# Minibinder designs against a PIN domain-containing protein

The target is a PIN domain-containing protein from Pseudomonadota.

Target sequence: MRVLLDTHVLLWTLADDQKLSGKARQLINNAAEVYVSAATFWEMAIKVSIGKLSVDLEEIREYCVESGFIELPVSSEHAIAVKDLEPHHRDPFDRLIVATAMTEPMKLLTADPIVAKYTSLAILI

Starting binder sequence: QKLSDEEIEALLEQFHEFAEYMMEEAKKNPNLSKDNIIAAFLAFYDAFLEEFSAALGEAQYEEVEEELEAMVEEFIEDLKKQ

Structure prediction before any mutation:
Amino acid sequence: MRVLLDTHVLLWTLADDQKLSGKARQLINNAAEVYVSAATFWEMAIKVSIGKLSVDLEEIREYCVESGFIELPVSSEHAIAVKDLEPHHRDPFDRLIVATAMTEPMKLLTADPIVAKYTSLAILI
Amino acid sequence: QKLSDEEIEALLEQFHEFAEYMMEEAKKNPNLSKDNIIAAFLAFYDAFLEEFSAALGEAQYEEVEEELEAMVEEFIEDLKKQ
């Protein structure tokens, strides 16, 4: 099973955060491949720069490599698919990540029930 | 040229949506330094352009770069009006 992590799930996984359930940890550990979108790194970089997130982005990138997480580039196919999404969610990073999961396709681990409404590929953790 | 005109338009629209999101976040947090917001947006512009550089032909890259730079200038101008 190929799995895409949203930004919150990625951060919780790397921090070993207690918000990440045992079921979610098993899904990540048992996945054949775990992906992180380049859009997640864009989102984190912006939030760090404006003071909404306090992390070291280079450490996160290195930890992703060490954990075997695969960075997935944003493609034009991902971007085009965003326009077909229903307007449930206004966050452009979340919308792009959902579009990515749908076009690849792959499972999307998310804690956001609104994100889960977009596709049956979403696994609400 | 590797992308269609429609694909390029979708990329430019996506960048515009990110710019609008950042402007809305800036309005919600008026105590943030405008210089920091500008620096964050410029860093995002560089990362976005780099992400698609391999998929663009030389002429397409120049076209996208010019369009994105115009959006960056507009963003900075609008931010200073706050």

All structures and binding effects here are computed rather than measured, and they may be mistaken.

## Glycine in place of Leu3, alanine in place of Phe52

My guess from the prediction is that glycine in place of Leu3 with alanine in place of Phe52 weakens binding. Both remove hydrophobic bulk from the binder, in a loop and helix 2 respectively. Neither this design nor the start docks reliably, so contacts offer no explanation. The start remains the working design.

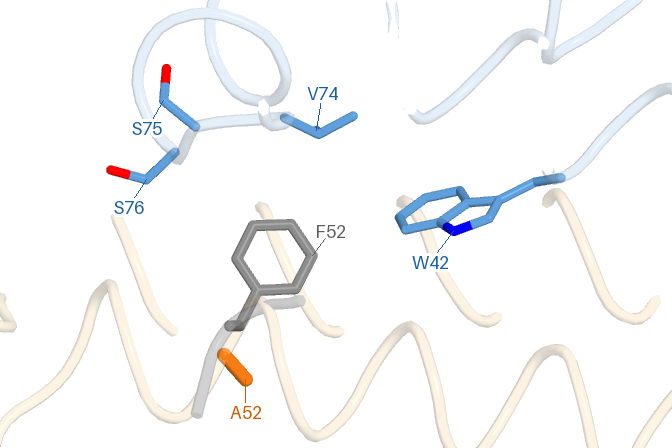
Alanine in place of Phe52, with target Trp42, Val74 and Ser76 (old side chain gray, new orange, target blue). These views use one predicted model apiece and draw its polar contacts as dashes; the text follows the consensus of the predictions, so the two can differ.

## Tryptophan in place of Phe48

Honestly, tryptophan in place of Phe48 looks like an improvement in predicted binding. The binder now takes a definite position, with Trp48 on helix 2 resting against target Trp42. The larger ring plausibly covers more of that aromatic surface. Trp48 enters the working design.

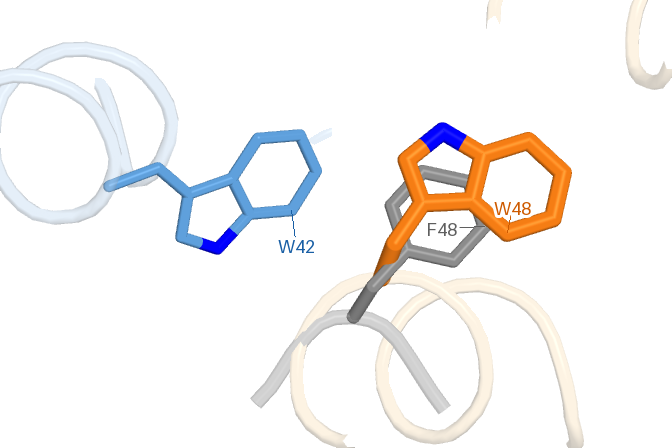
Tryptophan in place of Phe48, with target Trp42.

## Glutamine in place of Glu7 and Lys27, glutamate in place of Ala39, phenylalanine in place of Trp48

Prediction for these four replacements: probably a worse binder. Previously Glu7 lay against target Ile80 and Trp48 against target Trp42, while Lys27 and Ala39 had no lasting partner. Now the docking is uncertain again. Losing Trp48 is the natural suspect, though it is not isolated here. None is kept.

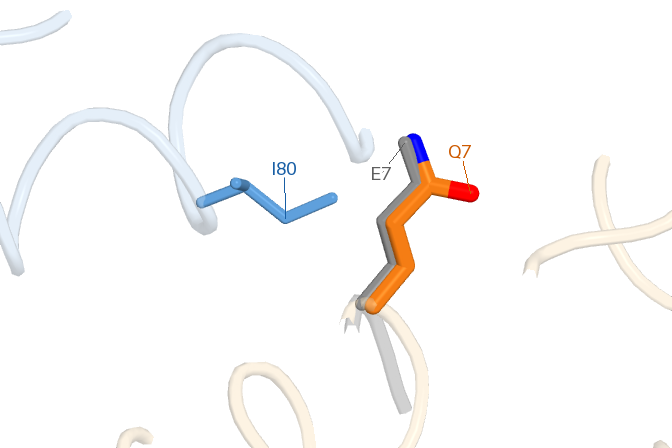
Glutamine in place of Glu7, with target Ile80.

## Asparagine in place of Ala39, threonine in place of Glu51

The variant with both helix 2 replacements shows greatly improved predicted binding. Binder position 39 has no persistent contact before or after. Glu51 lay against target Trp42, Pro73 and Val74 and hydrogen-bonded to the Val74 backbone; Thr51 retains just the packing with target Trp42 and Val74. Elsewhere, binder Glu17 gains a salt bridge to target Arg95.

A small neutral side chain may suit this nonpolar patch because a carboxylate is costly to strip of water, but the two replacements cannot be separated. Both join the working design.

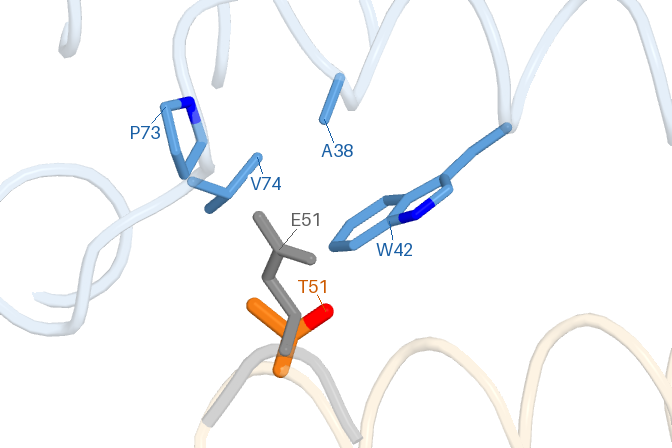
Threonine in place of Glu51, with target Trp42, Pro73 and Val74.

## Tyrosine in place of Leu3, isoleucine in place of Leu11, methionine in place of Ile37, tryptophan in place of Phe44

The predicted outcome of this set for target engagement is a large loss. Leu11 had rested on target Ile80, and Phe44 on target Trp42 and Ile46. Leu3 had grazed target Ser76 and Ile80, and Ile37 target Ile50. No dependable arrangement survives. Larger rings might crowd the interface, but the cause is unresolved. The working design stands.

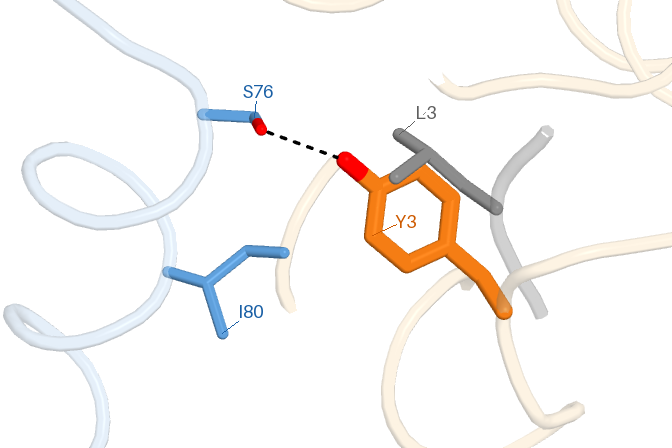
Tyrosine in place of Leu3, with target Ser76 and Ile80.

## Valine in place of Leu32

Going by the prediction, my guess is that valine in place of Leu32 weakens binding. Either loop residue meets target Ile50. Binder Gln14 gains a hydrogen bond to the target Ala79 backbone, and binder Glu25 reaches target Ile50.

However, binder Ala10 leaves target Ile80, the binder's Glu17 salt bridge opens, and binder Lys28 approaches the similarly charged target Lys52. These indirect costs may outweigh the gains. Leu32 stays.

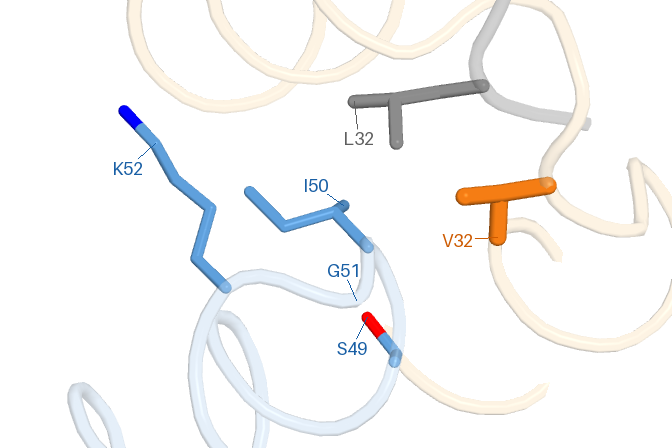
Valine in place of Leu32, with target Ser49, Ile50 and Lys52.

## Methionine in place of Ala10, asparagine in place of Gln14, glutamine in place of Glu25, serine in place of Ile37

Honestly, this mutant looks like a long step backward in predicted binding. Met10 adds target Lys83 to the existing contact with target Ile80. But Asn14 only skims target Ala79 and Val82, where Gln14 sat against the former, and Ser37 loses a faint contact with target Ile50. Gln25 meets target Ile50 while trading a salt bridge to target Lys52 for a hydrogen bond. The binder's Glu17 bridge also goes.

Shorter reach and lost charge pairing could both contribute. Nothing carries forward.

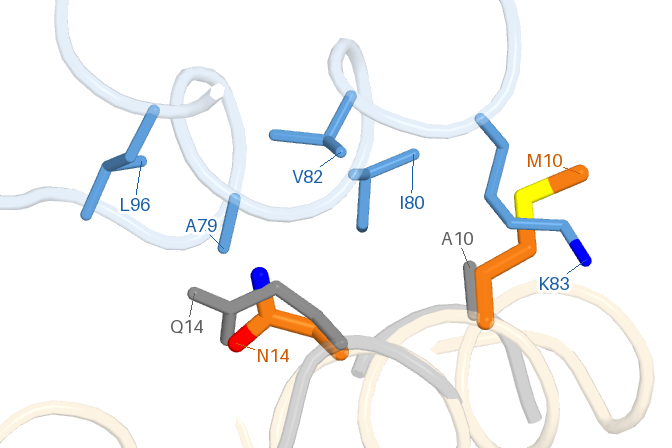
Methionine in place of Ala10 and asparagine in place of Gln14, with target Ala79, Ile80, Val82 and Lys83.

## Tyrosine in place of Glu17

Prediction for tyrosine in place of Glu17: probably a much worse binder. This helix 1 position gives up its salt bridge to target Arg95. The ring instead lies against target Arg90 and Pro92, hydrogen-bonding to the former's backbone. Binder Gln14 gains target Val82, while binder Ala10 and Phe52 lose target Ile80 and Val74 respectively. The new contacts apparently do not repay those losses, so Glu17 stays.

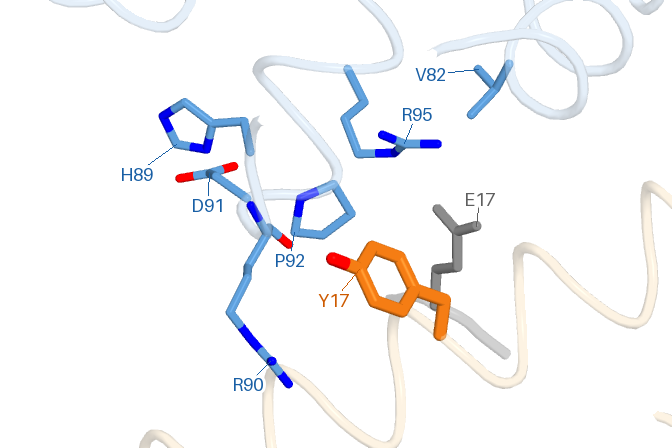
Tyrosine in place of Glu17, with target Arg90, Pro92 and Arg95.

## Lysine in place of Tyr21, threonine in place of Glu25, histidine in place of Asn36, tyrosine in place of Thr51

This variant shows sharply reduced predicted binding. Tyr21 had covered target Pro92 and Phe93, Glu25 had paired with target Lys52, Asn36 had brushed target Ser49 and Ile50, and Thr51 had met target Trp42 and Val74. Now the binder cannot be placed reliably. Losing a ring and a charge pair while enlarging a small side chain may disturb several patches at once. All four are dropped.

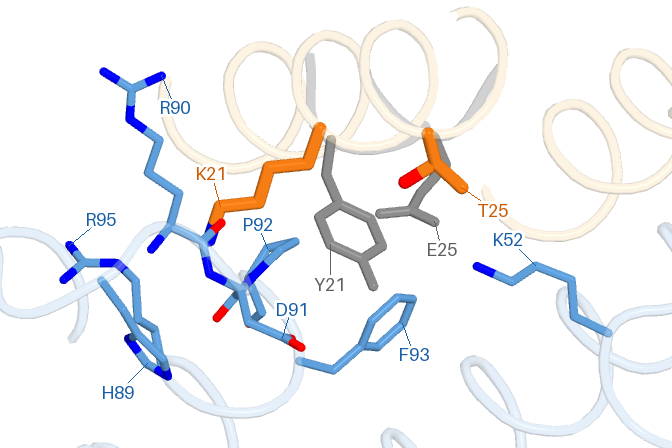
Lysine in place of Tyr21 and threonine in place of Glu25, overlaid on the earlier design's pose, with target Lys52, Pro92 and Phe93.

## Leucine in place of Phe18, glutamine in place of Ala40

The computed outcome of this pair for target engagement is a large loss. Leu18 keeps the phenylalanine's partners, target Pro92 and Phe93. Gln40 settles against target Ser49, where Ala40 lightly met target Ile46, Ser49 and Ile50. Binder Glu25 gains packing with target Ile50 and Lys52, but binder Glu17 loses its bridge. Either the missing ring or the added bulk on helix 2 could be responsible. Neither replacement is kept.

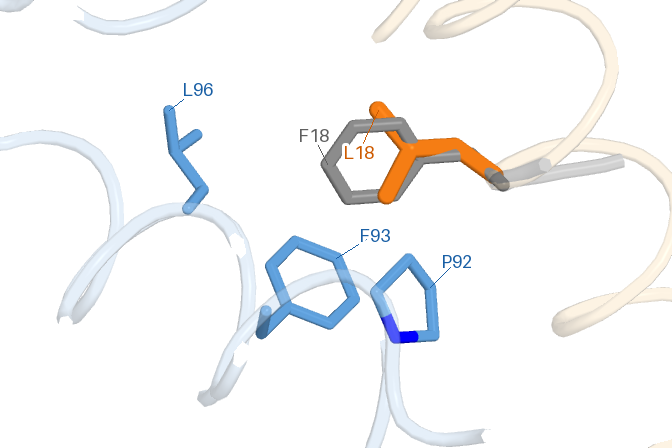
Leucine in place of Phe18, with target Pro92, Phe93 and Leu96.

## Threonine in place of Leu3, tryptophan in place of Phe44, methionine in place of Trp48, phenylalanine in place of Ala55

My reading of the prediction is that this set greatly weakens binding. Phe44 and Trp48 had both met target Trp42, with Phe44 also on target Ile46; Leu3 and Ala55 had only glancing contacts around target Ser76. Docking becomes uncertain, as in the earlier sets that introduced Trp44 or removed Trp48. That casts suspicion on disturbing this aromatic pair, without proving it. The working design is unchanged.

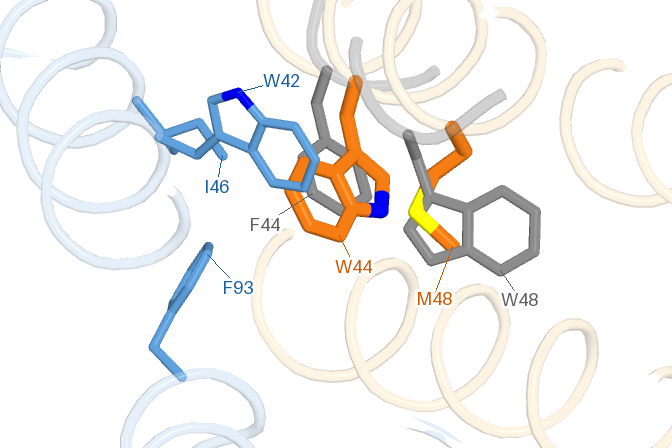
Tryptophan in place of Phe44 and methionine in place of Trp48, with target Trp42, Ile46 and Phe93.

## Alanine in place of Glu17, methionine in place of Phe18, tyrosine in place of Asn29, threonine in place of Ala40

Honestly, this mutant looks like a step backward in modelled binding. Ala17 cannot pair with target Arg95 and only brushes target Pro92. Flexible Met18 keeps target Pro92 and Phe93 and adds target Trp42 and Leu96. Tyr29 shifts a faint contact from target Lys52 to target Ile50, and Thr40 sits more firmly on target Ile46 and Ser49.

Binder Glu25 gains target Ile50, while binder Phe44 loses target Ile46. The added packing may only partly offset the losses. None is retained.

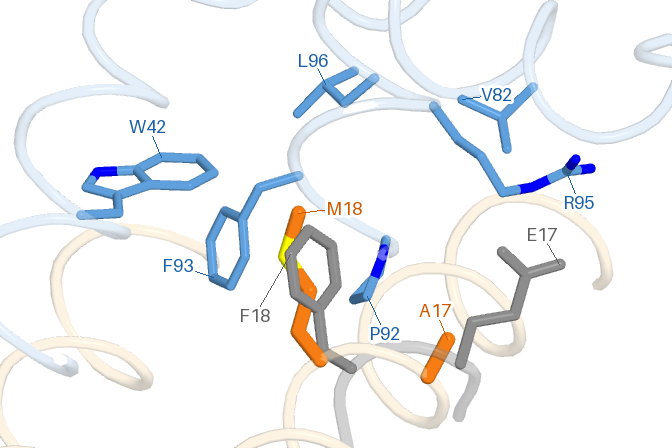
Methionine in place of Phe18 and alanine in place of Glu17, with target Trp42, Pro92, Phe93 and Arg95.

## Isoleucine in place of Glu17

Prediction for isoleucine in place of Glu17: probably a much worse binder. The salt bridge to target Arg95 gives way to a marginal contact with target Pro92. Binder Gln14, Glu25 and Ala47 gain packing, but binder Ala10, Phe44 and Thr51 lose target Ile80, Ile46 and Trp42 respectively. Together with the tyrosine result, this suggests that an acid suits this arginine-flanked spot better than uncharged bulk. Glu17 stays.

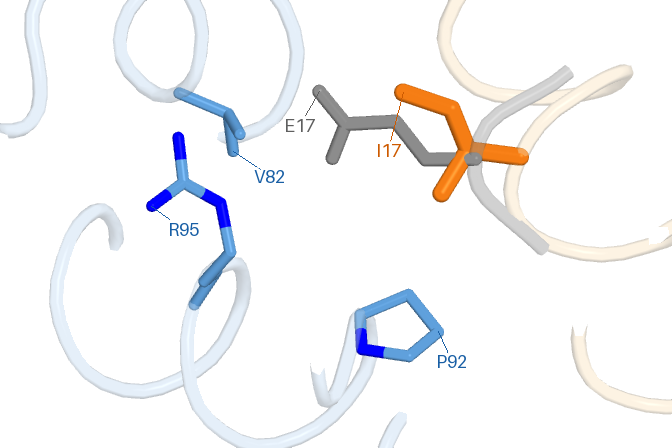
Isoleucine in place of Glu17, with target Val82, Pro92 and Arg95.

## Isoleucine in place of Met22 and Met71, valine in place of Leu32, serine in place of Ala47

This variant shows improved predicted binding. Ile22 and Val32 keep their predecessors' partners, target Ile46 and Ile50 respectively. Ser47 meets target Trp42 more fully than alanine did, and position 71 on binder helix 3 still has no stable contact. Binder Leu11 gains target Ala79, while binder Gln14 hydrogen-bonds to that residue's backbone and reaches target Val82.

Binder Ala10 and Phe44 lose target Ile80 and Ile46, and the binder's Glu17 bridge opens, so that bridge appears dispensable here. Val32 alone was unfavorable, implying that the benefit comes from the other replacements or the combination. All four enter the working design.

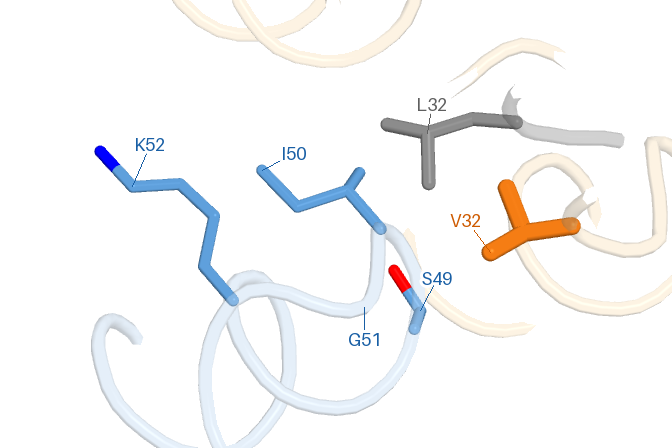
Valine in place of Leu32, with target Ser49, Ile50 and Lys52.

## Alanine in place of Ser53

The predicted outcome of alanine in place of Ser53 is essentially no change in target engagement. Neither side chain at this helix 2 position holds a contact with the target, which fits a neutral result. Ser53 stays.

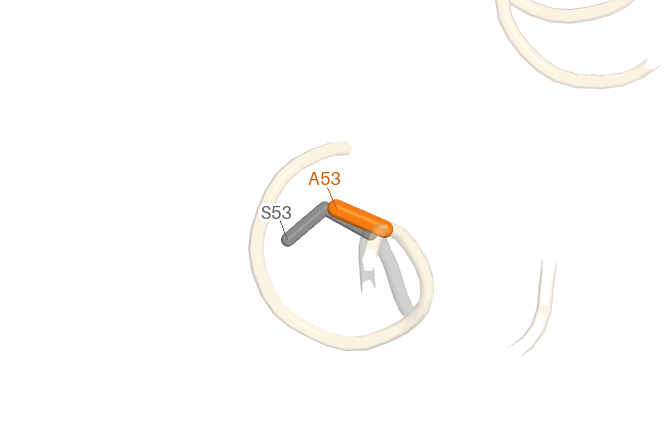
Alanine in place of Ser53, with no target residue near enough to draw.

## Phenylalanine in place of Leu3, histidine in place of Phe52

My guess from the modelling is that this pair weakens binding. Phe3 keeps target Ser76 and adds target Ile80, and binder Ala10 gains target Lys83. His52 stays against target Ser76 and hydrogen-bonds to it, but loses the phenylalanine's contact with target Ala79. A polar ring may suit that spot less well, though Phe3 could also contribute. Neither is kept.

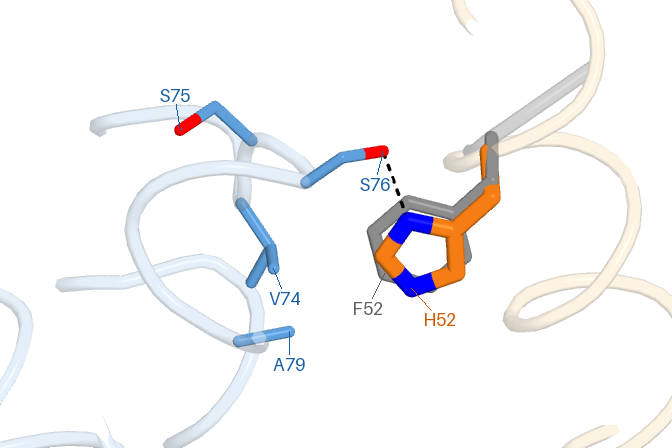
Histidine in place of Phe52, with target Val74, Ser76 and Ala79.

## The resulting design

The best design overall carries Ile22, Val32, Asn39, Ser47, Trp48, Thr51 and Ile71, and is predicted to bind far better than the start.

Final binder sequence: QKLSDEEIEALLEQFHEFAEYIMEEAKKNPNVSKDNIINAFLAFYDSWLETFSAALGEAQYEEVEEELEAIVEEFIEDLKKQ

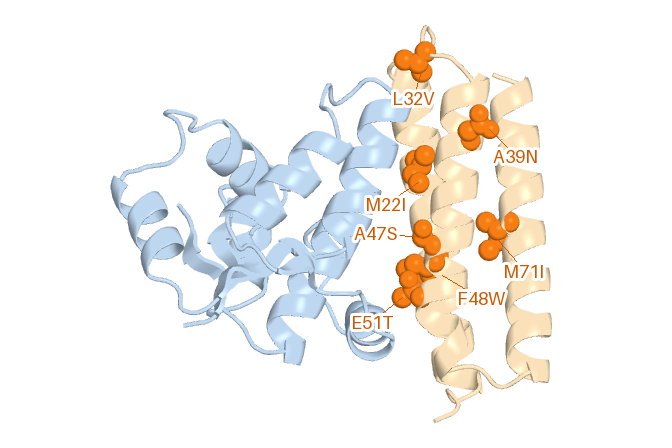
The whole final complex, target pale blue and binder pale orange, with side chains that differ from the start as orange spheres.

## What this target wants from a binder

The predictions favor aromatic cover for target Trp42 from binder Phe44 and Trp48, the latter being the only gain traced to a single replacement. Nearby, they favor small neutral Thr51 against target Val74 and hydrophobic Phe52 against target Ser76 and Ala79.

On binder helix 1, they favor the rings of Phe18 and Tyr21 over target Pro92 and Phe93, nonpolar Leu11 on target Ala79 and Ile80, and Gln14 reaching the target Ala79 backbone. Aliphatic binder residues Ile22, Val32 and Ile37 cover the patch around target Ile46 and Ile50. Binder acids Glu24 and Glu25 pair with target Arg90 and Lys52, and binder Glu17 is preferred even though its salt bridge does not persist.

The predictions argue against tyrosine or isoleucine at binder position 17, and against Val32 on its own. More tentatively, because these came with other replacements, they discourage enlarging Phe44 or Thr51, neutralizing Glu25, and replacing Phe18, Tyr21, Trp48 or Phe52.